# Reshaping a minibinder against ecotin

The target is ecotin, a serine protease inhibitor from Gammaproteobacteria: MLADDLKPYPTAEPGTARHVIRLPVADDETRLRVELIIGRDMEVDCNHHWFGGKFEREVVAGWGYSMFRLSDVAGPASTMMACPPDEQKRSVFVTIRLDDPFVRYNSKLPIVVYVPEAFSVRYRVWSAPAKTEQATIE

The starting design is a 65-residue minibinder: SFFSFYEKLFELGIYLESKEEKDGKVILKFKYRDDKGYINYLRIEFDEEQYEKFIEKAKEYYRRR

The binder's third strand runs alongside target residues 76 to 80, with binder R43 and E45 making backbone hydrogen bonds to target S78 and P76. The binder's N-terminus and first helix lie against target G52, F55, E56, A74 and D99, while its second helix reaches target D72 and V73.

Every structure here is a prediction, and every change in binding is a model's assessment of that structure, not a measurement. Each round makes substitutions in the incumbent, the best design so far, and is compared with it.

## Round 1: F3N and Y41G

Binder F3, in the N-terminal loop, rests against target D99 and hydrogen bonds to it through its backbone. Y41, in the third strand, leans on target M80.

Predicted affinity increases, and the variant becomes the incumbent. N3 has no stable partner, but G41 forms a backbone hydrogen bond with M80, and binder L42 now meets target W50. Binder Q50 settles against target V73, while F2 and Y6 loosen their contacts with target E56 and A74. Removing the tyrosine ring may let the strands draw closer, though either substitution could be responsible.

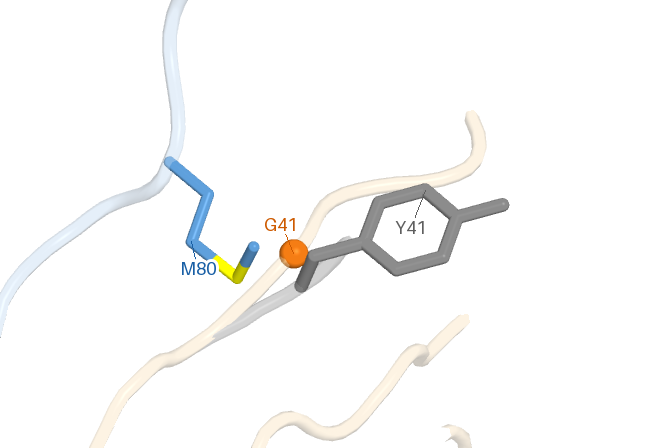
Y41G beside target M80, with the old side chain in gray, the new one in orange and target residues in blue. Throughout, dashed lines are the polar contacts of just the one model drawn; the text goes by what most predictions agree on, which may be fewer bonds.

## Round 2: S4N

Binder S4, in the first helix, hydrogen bonds to target D99.

Predicted affinity is essentially unchanged, so the incumbent stays. N4 only grazes D99, which suggests that the serine's bond contributes little here.

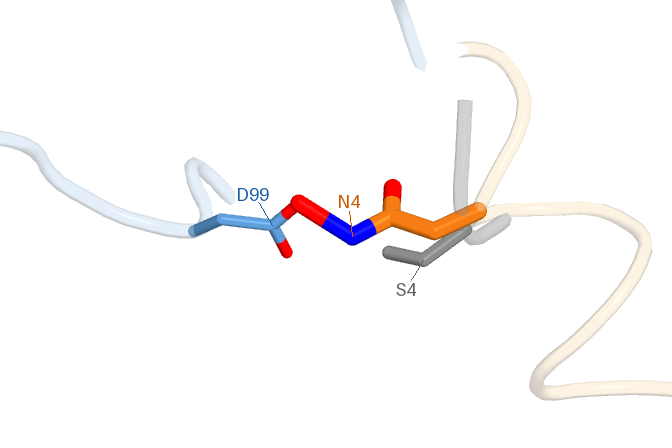
S4N near target D99.

## Round 3: S4N and E17L

The same replacement of D99's serine partner is paired with a change at binder E17, a first-strand residue with no lasting target contact.

Again the predicted affinity holds level, and neither substitution is kept. Neither new residue engages the target. Binder Y6 regains target A74 and G41 loses its backbone bond to M80, changes that may be minor or may offset each other.

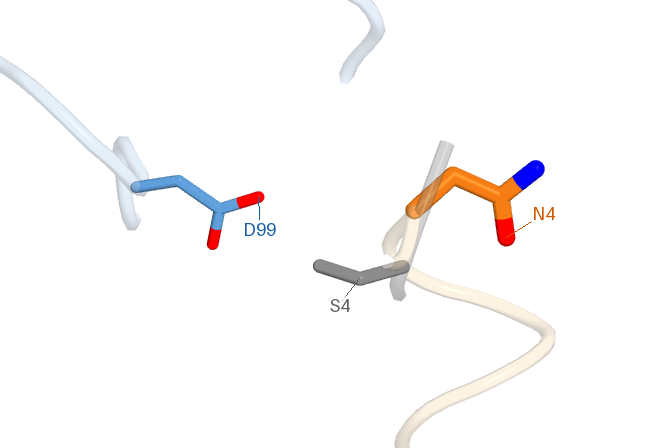
Position 4 of the binder, showing S4N and target D99.

## Round 4: N3D and L42A

Binder N3 has no consistent partner, whereas L42, in the third strand, sits against target W50.

The variant is predicted to bind far more weakly and is dropped. The model cannot place it with confidence, so there are no new contacts to read. Alanine may be too short to cover the tryptophan, and aspartate adds negative charge near target D99. Either could hurt.

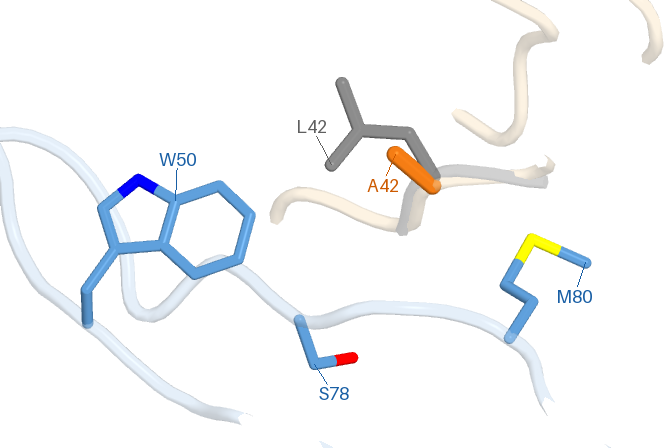
L42A with target W50, S78 and M80.

## Round 5: Y6I and R43F

Binder Y6, in the first helix, just brushes target A74. R43 pairs its backbone with target S78 and lies against M80.

Predicted affinity decreases sharply, and the incumbent stands. No reliable binding mode emerges. Phenylalanine could in principle make the same backbone bond, but its rigid ring may fit beside M80 less well than a flexible arginine. Y6I could equally be involved.

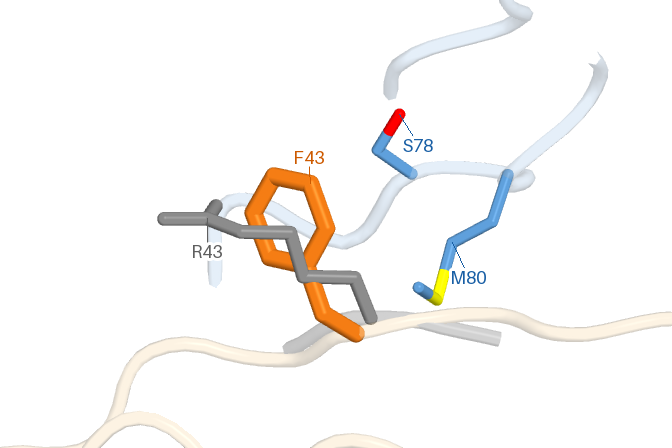
R43F alongside target S78 and M80.

## Round 6: F5D and L42M

Binder F5, in the first helix, lays its ring on target G52 and A74, and L42 contacts target W50.

This pair is predicted to bind more weakly and is set aside. M42 still reaches W50, but D5 makes no lasting contact. The salt bridge from binder K8 to target D99 disappears, as does the G41 bond to M80. New contacts from binder E45 to the target G75 backbone and from F46 to target A74 apparently fail to compensate. The likelier culprit is F5D, since a small charged group is poor cover for a nonpolar patch.

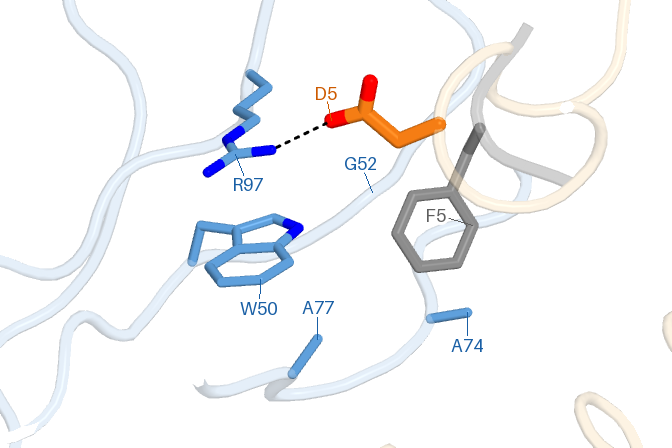
F5D among target W50, G52, A74, A77 and R97.

## Round 7: Y6W and G41A

Binder Y6 lightly touches target A74, and G41 shares a backbone hydrogen bond with target M80.

A large decrease in predicted affinity leaves the incumbent in place. W6 rests on A74, and A41 touches M80 without the backbone bond. Round 3 lost that bond at no apparent cost, so its absence is an incomplete explanation. Crowding by the added methyl group or the larger ring is plausible.

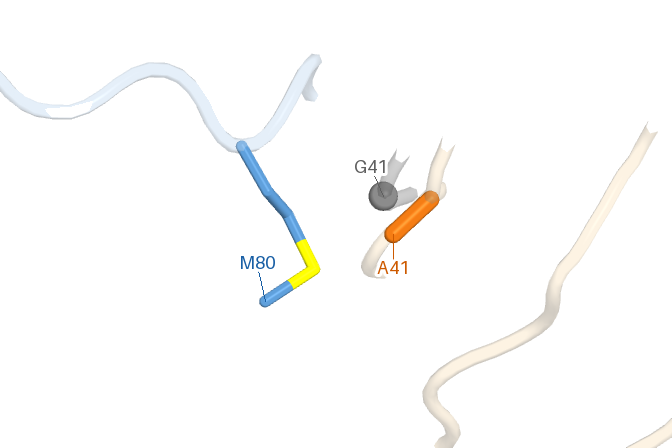
G41A next to target M80.

## Round 8: I44E

Binder I44 lies against target A77, between the two residues that pair with the target backbone.

The variant is predicted to bind much more weakly and is discarded. Its position on the target becomes uncertain. Glutamate probably puts a charge where it would have to shed water against a nonpolar surface, and it also favors a strand less than isoleucine does.

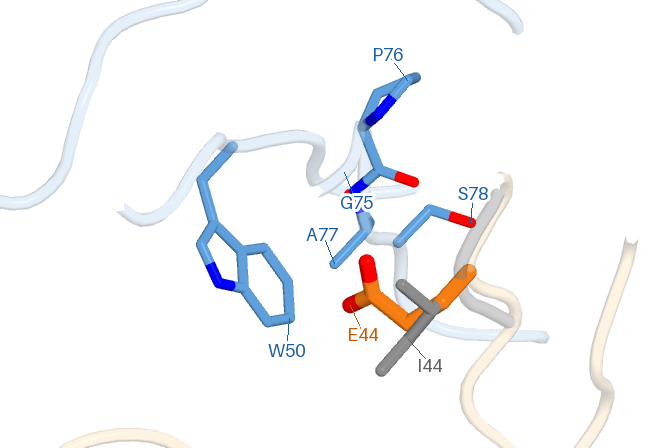
I44E, overlaid on the earlier design's pose, with target W50, G75, P76, A77 and S78.

## Round 9: L42I

Binder L42, the contact for target W50, becomes its isomer isoleucine.

Predicted affinity increases, and I42 is carried forward. It touches the same tryptophan, so the contacts alone do not explain the gain. Isoleucine branches at the beta carbon, which suits strands, and it may steady this one while keeping enough nonpolar bulk for W50.

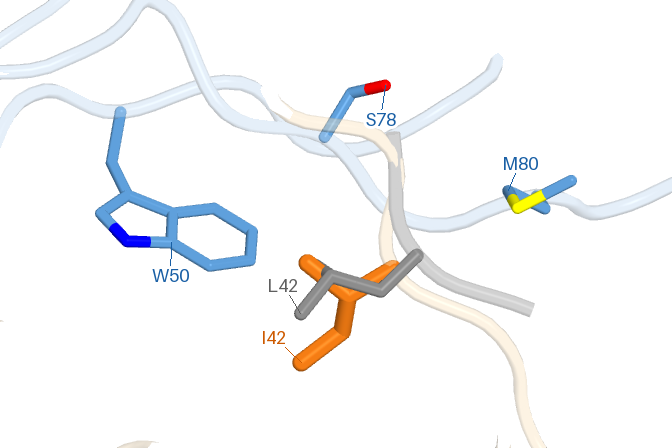
L42I with target W50, S78 and M80.

## Round 10: K8F, Q50Y and K53N

Binder K8 forms a salt bridge with target D99. In the second helix, Q50 touches target V73 and K53 forms a salt bridge with target D72.

Predicted affinity falls steeply, and all three are rejected. The model finds no convincing arrangement for the complex. Removing both lysines that face the target's aspartates is a plausible cause, though the bulkier Y50 may contribute.

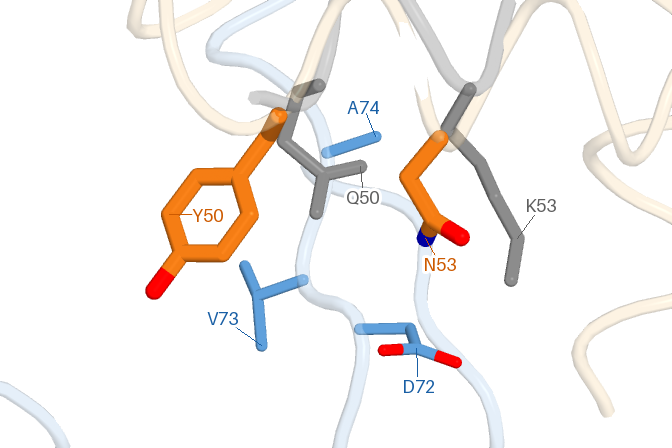
Q50Y and K53N near target D72, V73 and A74.

## Round 11: Y15I

Binder Y15 belongs to the first strand and has no regular contact with the target.

The variant is predicted to bind about as tightly as the incumbent, which stays. I15 is also clear of the interface. Binder Q50 picks up a hydrogen bond to the target V73 backbone, with no evident benefit.

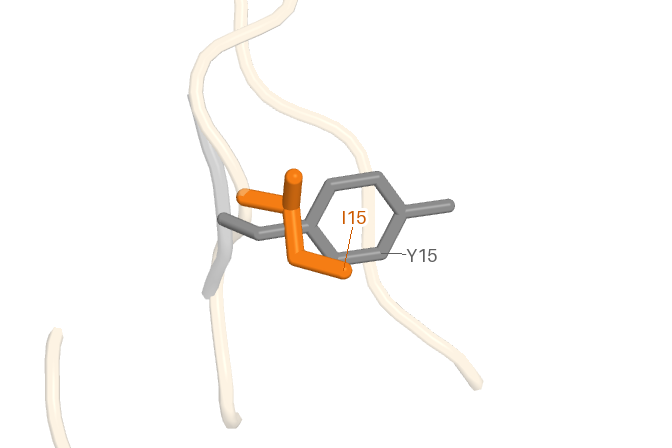
Y15I, with no target residue close enough to draw.

## Round 12: F2Y, E11A and I14P

Binder F2 is in the N-terminal loop, E11 in the first helix and I14 in the loop after it. None holds on to the target in the incumbent.

The trio is predicted to bind more tightly and becomes the new incumbent. Y2 skims target G53, K54 and D99, while A11 and P14 remain out of contact. The notable change is at binder N3, which now nestles against G53 and K54 and hydrogen bonds to target D72. The substitutions may position the N-terminus better, with alanine favoring the helix and proline stiffening the loop, but none can be credited individually.

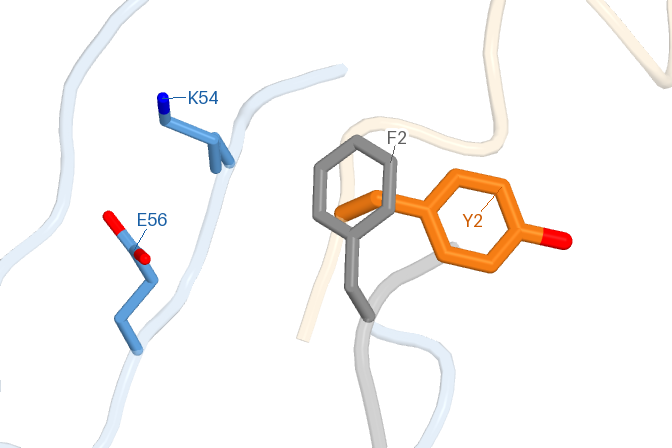
F2Y near target K54 and E56.

## Round 13: S4N, G41Y and E48K

Binder S4 hydrogen bonds to target D99, and G41 now only grazes target S78, T79 and M80. E48, in the second helix, has no stable target partner.

Predicted affinity decreases greatly, so nothing is kept. N4 bonds to D99, Y41 leans on M80 and K48 stays free. Meanwhile, binder N3 loses its contact with G53 and its bonds to both the backbone and side chain of D72. The binder may have shifted enough to disturb its N-terminus.

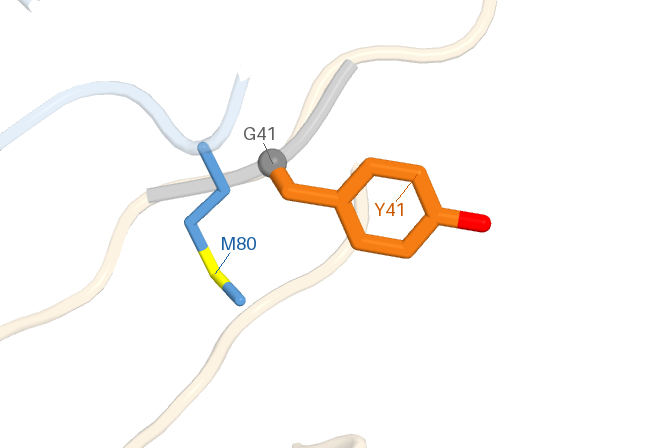
G41Y beside target M80.

## Round 14: S4N, N40H and G41Y

The substitutions at S4, which bonds to D99, and G41, which lies near M80, now accompany one at binder N40, a third-strand residue that does not engage the target.

This variant is also predicted to bind far more weakly, and the incumbent remains. H40 finds no partner, N4 and Y41 behave as in round 13, and N3 loses the same contacts. The repetition points toward the shared substitutions.

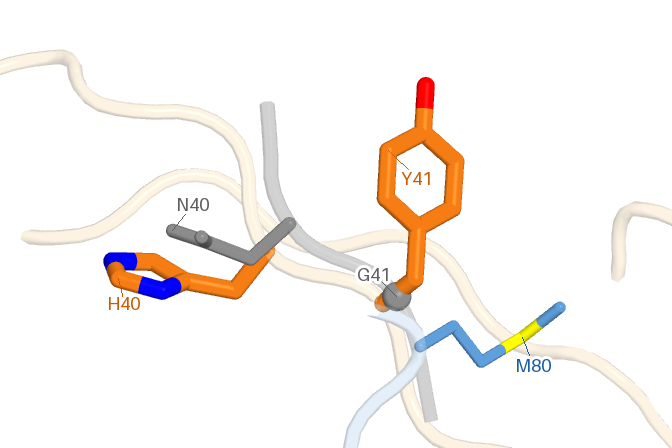
G41Y and N40H with target M80.

## Round 15: G41Y

Binder G41, lightly touching target residues 78 to 80, reverts to the starting tyrosine with no other change.

Predicted affinity decreases, and glycine is retained. Y41 contacts M80, yet binder N3 loses its bond to the D72 side chain. Here the cost belongs to the tyrosine alone. Together with rounds 1 and 7, this suggests that a side chain at position 41 hinders the binder's close approach, even when it makes a contact of its own.

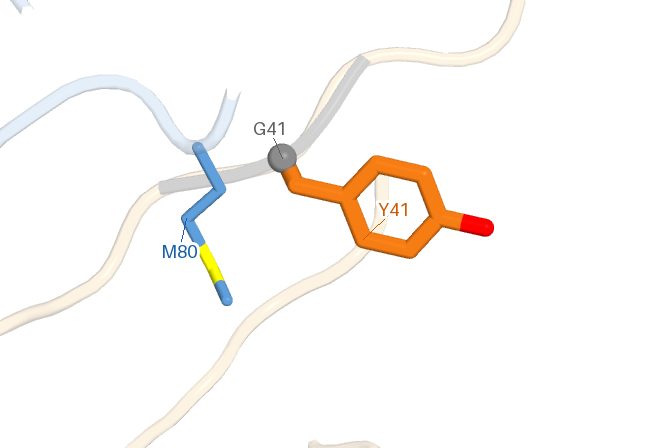
The single substitution G41Y and target M80.

## Round 16: S4N, Y38N and G41Y

Binder Y38, a third-strand residue without a steady target contact, changes along with S4 at D99 and G41 near M80.

The result is a large drop in predicted affinity, and the incumbent is unchanged. N38 stays off the target, N4 bonds to D99 and Y41 touches M80, while N3 loses both bonds to D72. All three variants combining S4N with G41Y fare worse than G41Y alone. S4N, harmless earlier, may be costly in this setting, although each variant carries a third change.

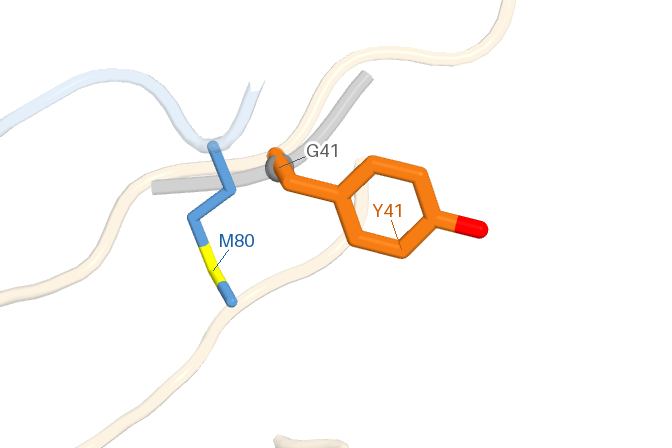
G41Y at target M80.

## What ecotin wants from a binder

The best design comes from round 12. It carries F2Y, F3N, E11A, I14P, Y41G and L42I, and is predicted to bind far more tightly than the start, with a confidently modelled interface.

Its sequence is: SYNSFYEKLFALGPYLESKEEKDGKVILKFKYRDDKGYINGIRIEFDEEQYEKFIEKAKEYYRRR

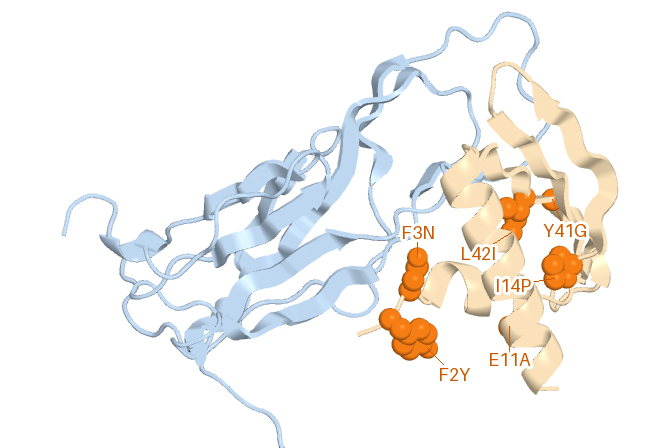
The final complex, with the target in pale blue, the binder in pale orange and side chains that differ from the start as orange spheres.

The predictions favor a binder strand that pairs with the target backbone, through R43 to S78 and E45 to P76. That strand does best with glycine at position 41, isoleucine at 42 against target W50, and a nonpolar residue such as isoleucine at 44 against target A77. Binder F5 completes the nonpolar center by covering target W50, G52, A74 and A77, with Y6 also on A74. Target M80 is met by binder K29 and R43.

Around this center, the favored contacts are polar, though their individual contributions are less certain. Binder K8 and S4 engage target D99, while K53 and N3 engage target D72. Further hydrogen bonds reach the target backbone at G53 from N3, at V73 from Q50 and at F55 from S1.

The clearest things to avoid, according to the predictions, are a negative charge at position 44 and a bulky side chain at 41. Combined substitutions also caution against putting a charge at 5, shrinking 42 or removing the lysines that face the target's aspartates.